# A minibinder for an Arthrobacter DUF7793 domain-containing protein

Target sequence: MLEEVHSTFDVQLDDDGLMVLTLHRGLSVGAELAQQVVDRLFDLVGDRRVVMLLRIAGVRWATSEVQAVAQTFTPSIALAVLGDGPVDRVLANFFLRIFDDEDFARYFDDEAEARAWLAPHIQRLPLLEVDASVV

Starting binder: SEREREEAILAAYERFFTRKLEELQARKERGEFSDPEAVERAFIEIRDRYTYEGFKRAYLAASQ

All structures and binding outcomes here are computational predictions, not laboratory measurements.

## Binder helix 1 near the target's R89

Q: Does the substitution A11D make the starting binder less effective?

A: No, it is predicted to be equally effective, and the starting design stays. In helix 1, A11 has no steady partner, while aspartate forms a salt bridge with the target's R89. Exposed charge pairs often gain little because water competes for them.

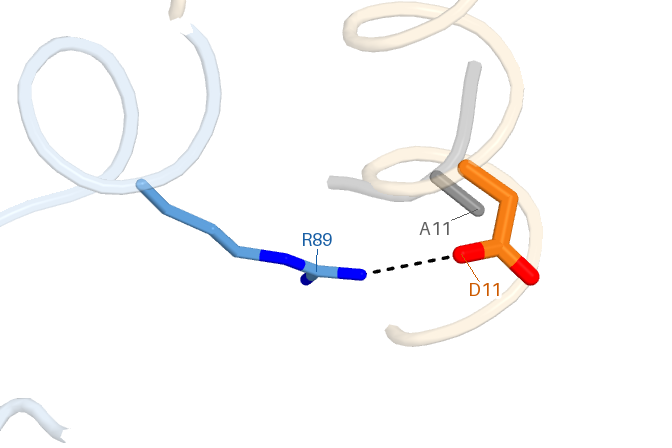
A11D beside R89, with the old side chain gray, the new one orange and target residues blue. Here and below, any dashes link polar atoms that lie close in one sampled model; the text follows the consensus of the predictions, so the two can differ.

Q: Would Y13L, E14H and F17Y together help or hurt?

A: Hurt, severely, in the prediction, so they are dropped. These helix 1 positions originally meet the target's P86, R89, V87 and V90. The candidate cannot be placed reliably on the target, so its new contacts are unknown.

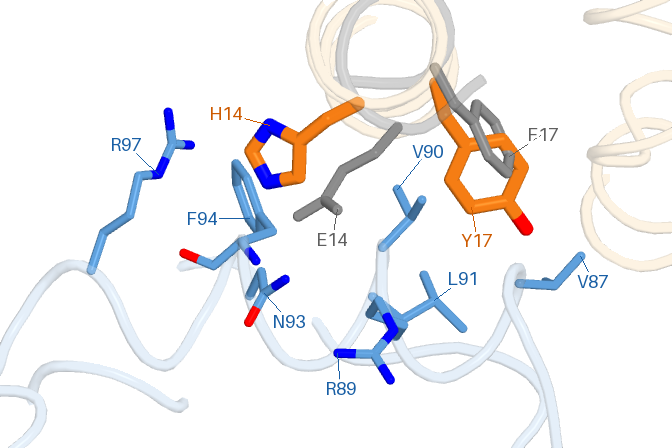
E14H and F17Y near the target's V87, R89 and V90.

## Binder helix 2 and its neighbours

Q: Is the combination K20E, P36D and V39A an upgrade?

A: Yes, a large predicted upgrade, and it becomes the best design so far. Position 20, in helix 1, has no steady partner either way. In helix 2, position 39 gives up the target's W61, and D36 lands near the target's like-charged E65, which hardly explains a gain. The binder's L24 and F43 also leave W61, while its F17 and L21 reach the target's L91. That repacking may help, but no single substitution can be credited.

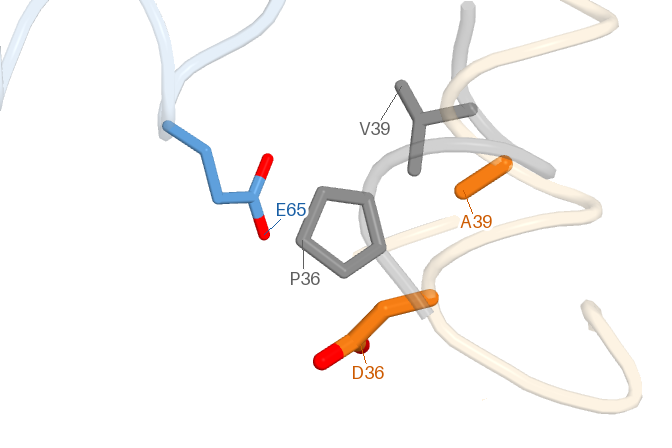
V39A and P36D with the target's E65, the old binder overlaid on the new pose.

Q: Do T18M, L21V and D48Y improve binding, or are they a liability?

A: They are a major predicted liability and are discarded. In helix 1, M18 turns a glancing contact into packing against the target's V90 and F94, but the shorter V21 trades L91 for W61. In helix 2, Y48 forfeits the aspartate's salt bridge to the target's R60. Either loss could outweigh the added packing.

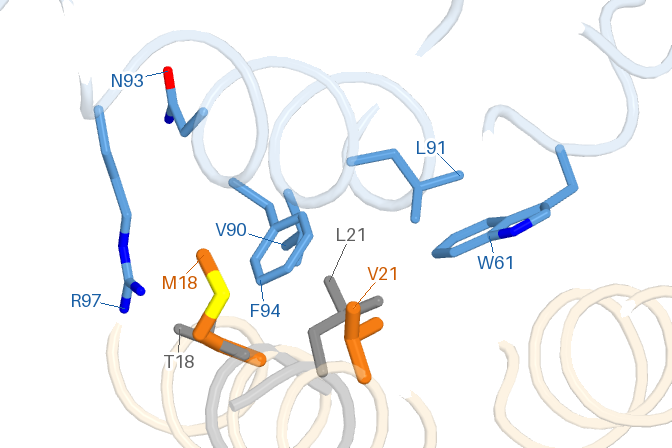
L21V and T18M near the target's W61, V90, L91 and F94.

Q: How does E40L alter the interaction?

A: The modelled interaction is greatly diminished, so glutamate stays. In helix 2, E40 rests against the target's G30 and hydrogen-bonds to the backbone of A31. Leucine meets S28 and W61 instead. It removes a like charge near E65 but cannot make that hydrogen bond, which suggests that this spot needs a polar group.

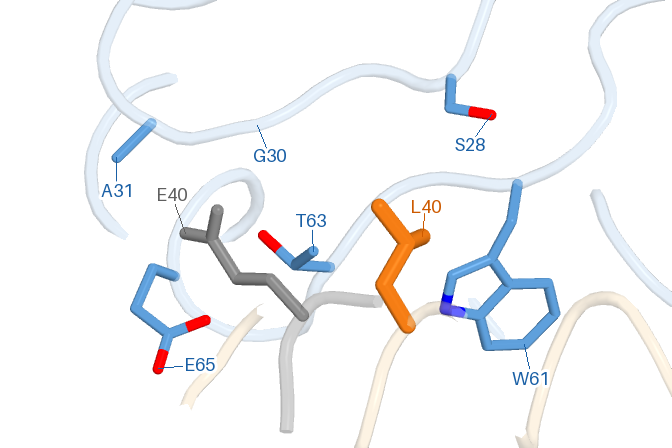
E40L among the target's S28, G30, A31 and W61.

Q: Is I44W likely to strengthen binding?

A: Yes, it is predicted to, and this candidate becomes the best design so far. From helix 2, isoleucine touches the target's S28 and R60. Tryptophan keeps these, spreads over V29 and G30, and hydrogen-bonds to the V29 backbone. Its broad ring and NH donor seem well suited to a loop with exposed backbone. The binder's R47 also gains a backbone hydrogen bond to the target's V59.

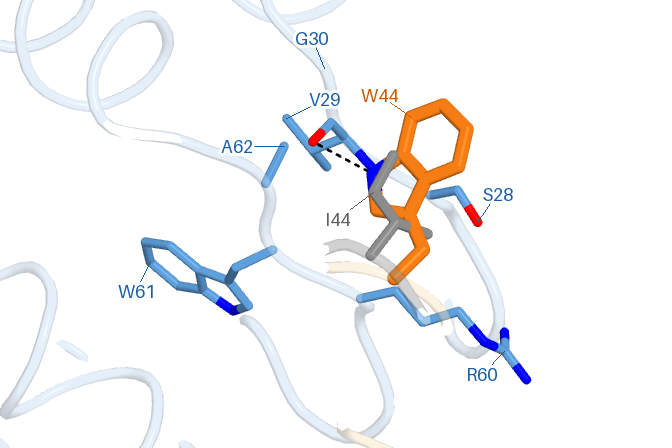
I44W beside the target's S28, V29, G30 and R60.

Q: Do Q25A, F33L and R47I make the binder less effective?

A: Yes, much less effective by prediction, and they are set aside. In helix 2, R47 lies against the target's G58, R60, V87 and L91, bonds to the V59 backbone and pairs with D88. Isoleucine keeps only V87, and the binder shifts. Position 25, in helix 1, loses its hydrogen bond to the target's S64, while loop position 33 has no steady partner either way. Losing the arginine is a plausible cause, though it is not isolated.

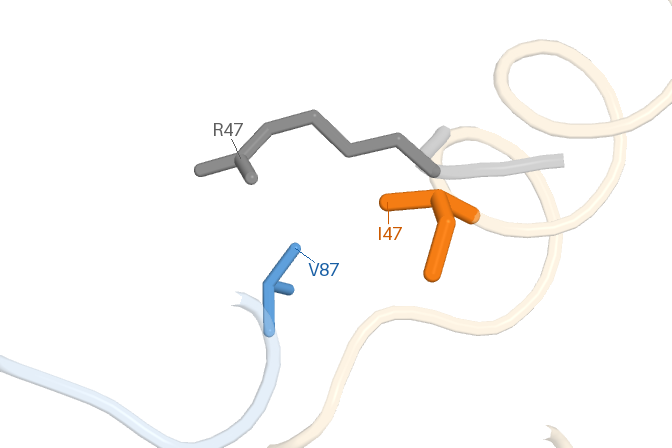
R47I with the target's V87, the old binder overlaid on the new pose.

## The margins of the interface

Q: Would Y50N help or hurt?

A: It is predicted to hurt badly, so tyrosine stays. Both residues, in the loop after helix 2, merely graze the target's V87, so direct contacts do not explain the result. The ring may support the binder's own fold.

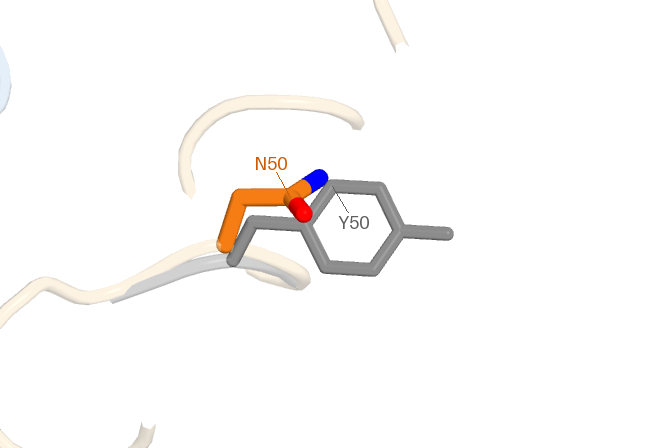
Y50N, with no target residue close enough to draw.

Q: Are A11D, E14S and A58R an upgrade over the best design so far?

A: No, they are a predicted sideways move and are not kept. S14 loses the glutamate's salt bridge to the target's R89 and only brushes V90. Position 11 and helix 3's position 58 have no steady partner before or after. The bridge to R89 looks dispensable.

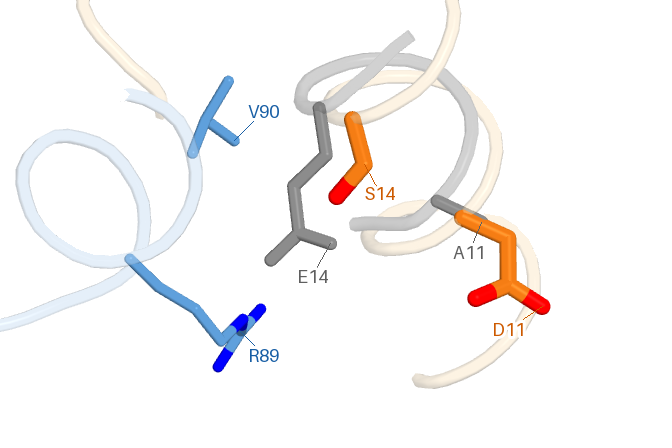
E14S and A11D near the target's R89 and V90.

Q: Does I46F improve binding, or is it a liability?

A: It is a serious liability in the model and is dropped. Neither residue at this helix 2 position steadily touches the target, yet the binder's L21, Q25 and E40 lose their contacts with L91, S64 and G30, respectively. The bulkier ring may disturb how the binder's helices fit together.

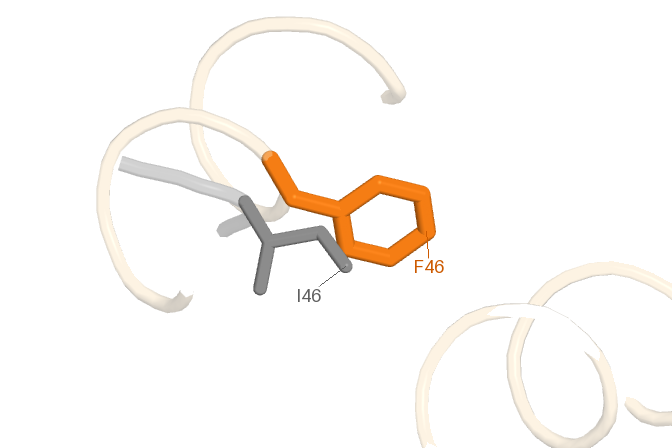
I46F, the old binder overlaid on the new pose, with no target residue close enough to draw.

Q: How do A11D, L24I and R47I alter the interaction?

A: The predicted interaction is sharply diminished, and none is kept. Helix 1 positions 11 and 24 have no steady partner either way. I47 still touches the target's R60 and L91 but cannot bond to V59 or D88. With A11D neutral alone earlier, suspicion again falls on R47I, although L24I could contribute.

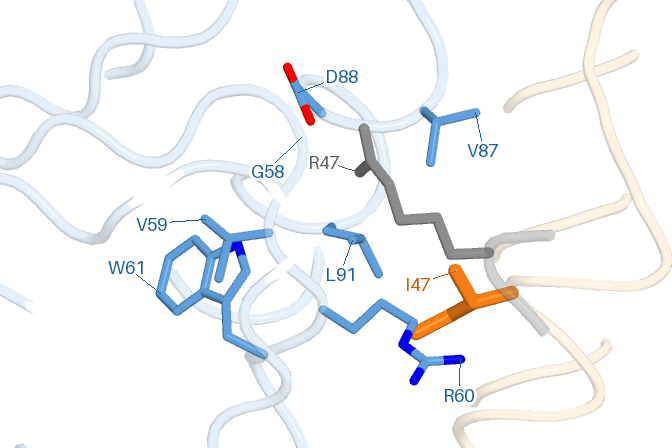
R47I among the target's V59, R60, D88 and L91.

## The target's surface from P86 to F94

Q: Are L10Y, Y13S and L21M likely to strengthen binding?

A: No, they are expected to weaken it greatly and are discarded. Along helix 1, Y10 keeps the target's P86 and adds G85 and hydrogen bonds to R89 and D109, while M21 adds V90 to L91 and F94. However, the small S13 keeps P86 but loses V87, and the binder's E14 and F17 lose contacts too. New bonds at the edge apparently cannot offset disturbed hydrophobic packing.

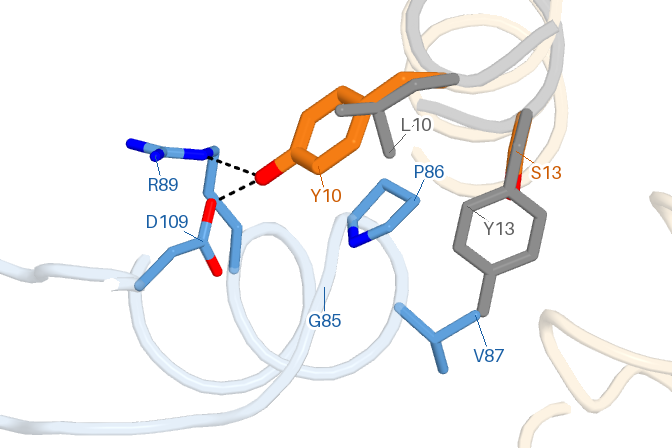
L10Y and Y13S near the target's P86, V87, R89 and D109, the old binder overlaid on the new pose.

Q: Does E14S alone make the binder less effective?

A: No, predicted binding is about equal, and E14 stays. Serine gives up the salt bridge to the target's R89 and most of the contact with V90. This supports the view that charge pairing at R89 contributes little.

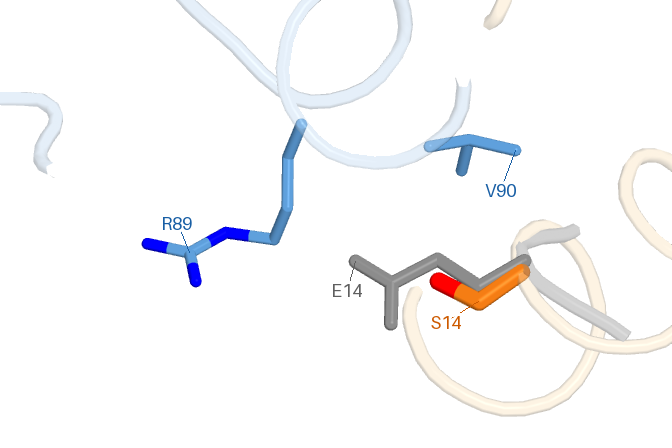
E14S beside the target's R89 and V90.

Q: Would F17M, K28V and R47I help or hurt?

A: Hurt, according to the prediction, so they are left out. In helix 1, F17 spans the target's V87, V90 and L91, whereas methionine reaches only V90, and V28 loses the lysine's salt bridge to E65. I47 retains just L91. Both hydrophobic cover and charge pairing shrink, and their effects cannot be separated.

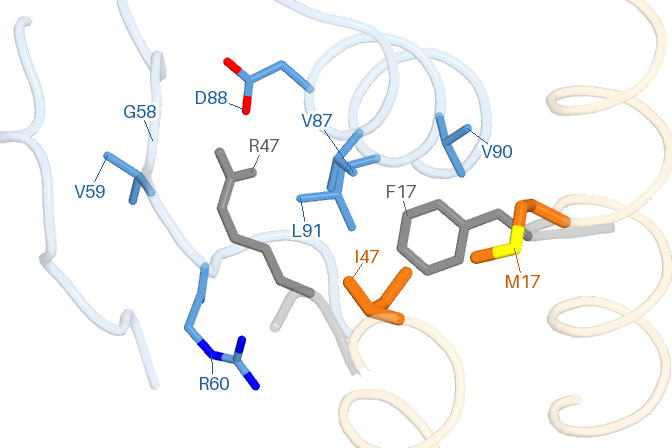
R47I and F17M near the target's V87, D88, V90 and L91.

Q: Is Y52F an upgrade?

A: No, it is computed to be a sideways move, and Y52 stays. Either ring, in helix 3, rests against the target's P86, so the hydroxyl seems unnecessary. The binder's Q25 also loses its hydrogen bond to S64 at no evident cost.

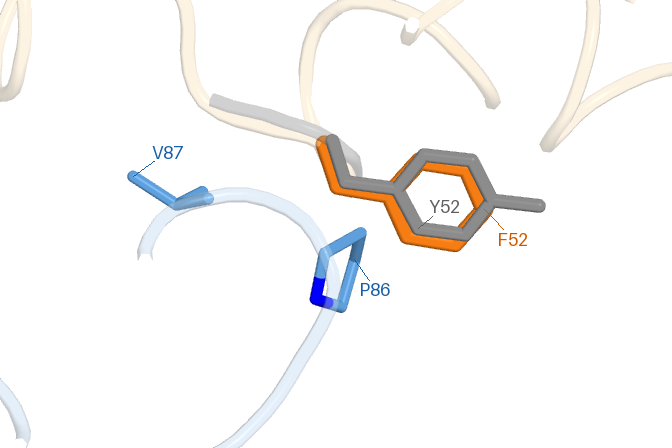
Y52F beside the target's P86 and V87.

Q: Do Y13L, L21I and Q25G improve binding, or are they a liability?

A: They are a large predicted liability and are dropped. The original residues meet the target's P86, V87, L91, F94 and S64, but the candidate has no trustworthy placement to compare. Glycine and β-branched isoleucine may destabilize helix 1, and Y13L also appeared in the other candidate that could not be placed.

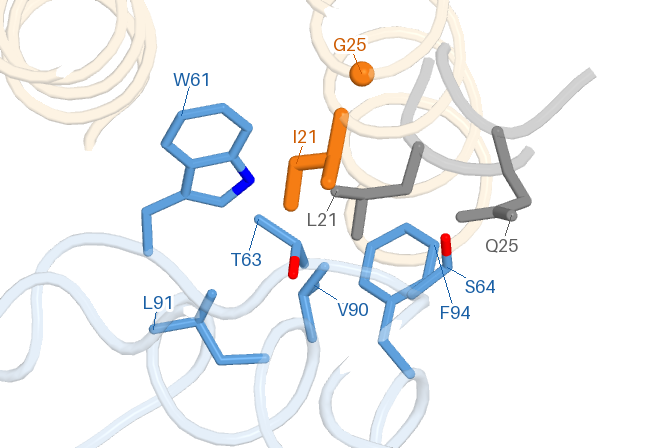
L21I and Q25G near the target's S64, L91 and F94.

## The target's loop from S28 to G30

Q: How does W44H alter the interaction?

A: The modelled interaction is greatly diminished, so tryptophan stays. Histidine preserves the hydrogen bond to the target's V29 backbone and the contacts with S28 and R60, but no longer covers V29 and G30. Isoleucine also lacked that coverage, so the large ring's surface probably matters more than the bond alone.

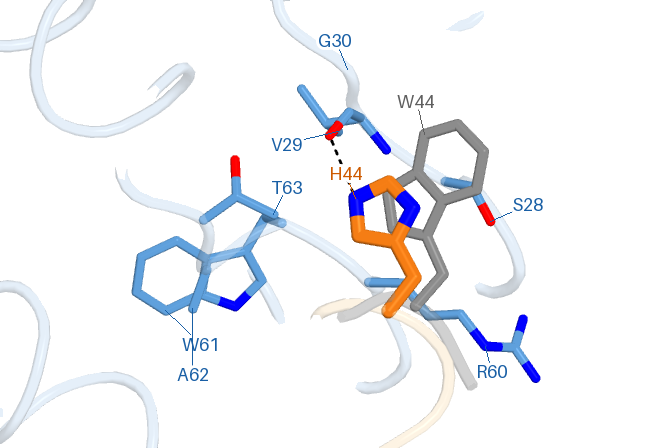
W44H beside the target's S28, V29, G30 and R60.

Q: Are K28Q, A39V and W44I likely to strengthen binding?

A: No, they are predicted to weaken it greatly and are not kept. Q28 loses the salt bridge to the target's E65 and only skims W61, T63 and S64. V39 returns to W61, I44 abandons the loop and just grazes R60, and the binder shifts. Undoing the beneficial I44W probably explains part of the loss.

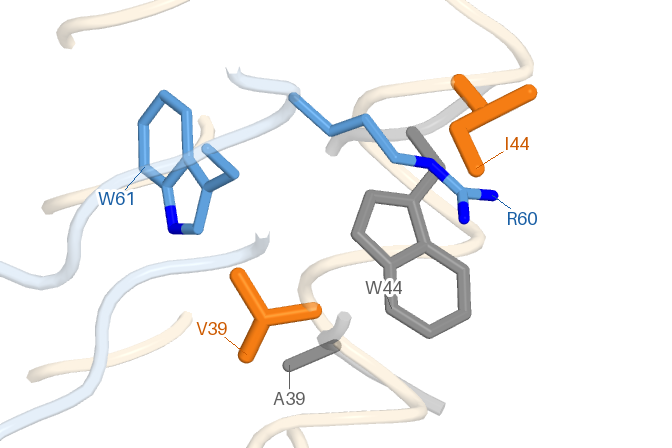
W44I and A39V near the target's R60 and W61, the old binder overlaid on the new pose.

## The whole interface

The overall best design carries K20E, P36D, V39A and I44W. It has a confidently modelled interface and is predicted to bind far better than the starting binder.

Its sequence: SEREREEAILAAYERFFTRELEELQARKERGEFSDDEAAERAFWEIRDRYTYEGFKRAYLAASQ

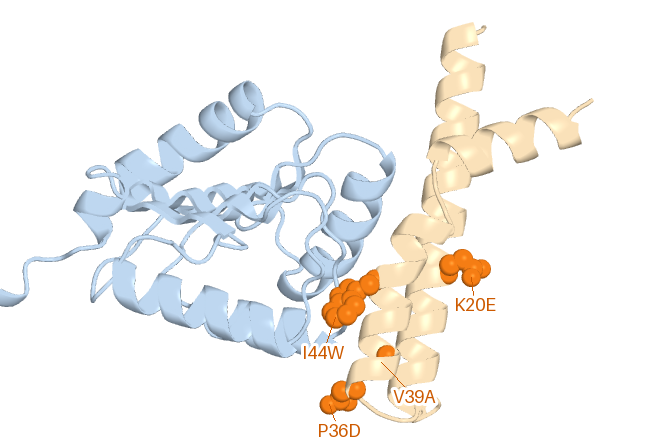
The final complex, with the target pale blue, the binder pale orange and side chains that differ from the start as orange spheres.

The predictions favor a binder whose helix 2 offers tryptophan at 44 to cover the target's S28–G30 loop, and glutamate at 40 to bond with the A31 backbone. They also appear to favor arginine at 47, reaching the target's V59 and D88, and hydrophobic Y13, F17 and L21 over the target's P86–F94 surface, although these positions were changed only in combinations. The same caution applies to keeping the binder's K28 and D48 as partners for E65 and R60.

Charge pairing with the target's R89, the bond to S64 and the binder's Y52 hydroxyl look optional. The predictions disfavor smaller residues at binder position 44, leucine at 40, and the substitutions I46F and Y50N, which may disrupt the fold behind the interface.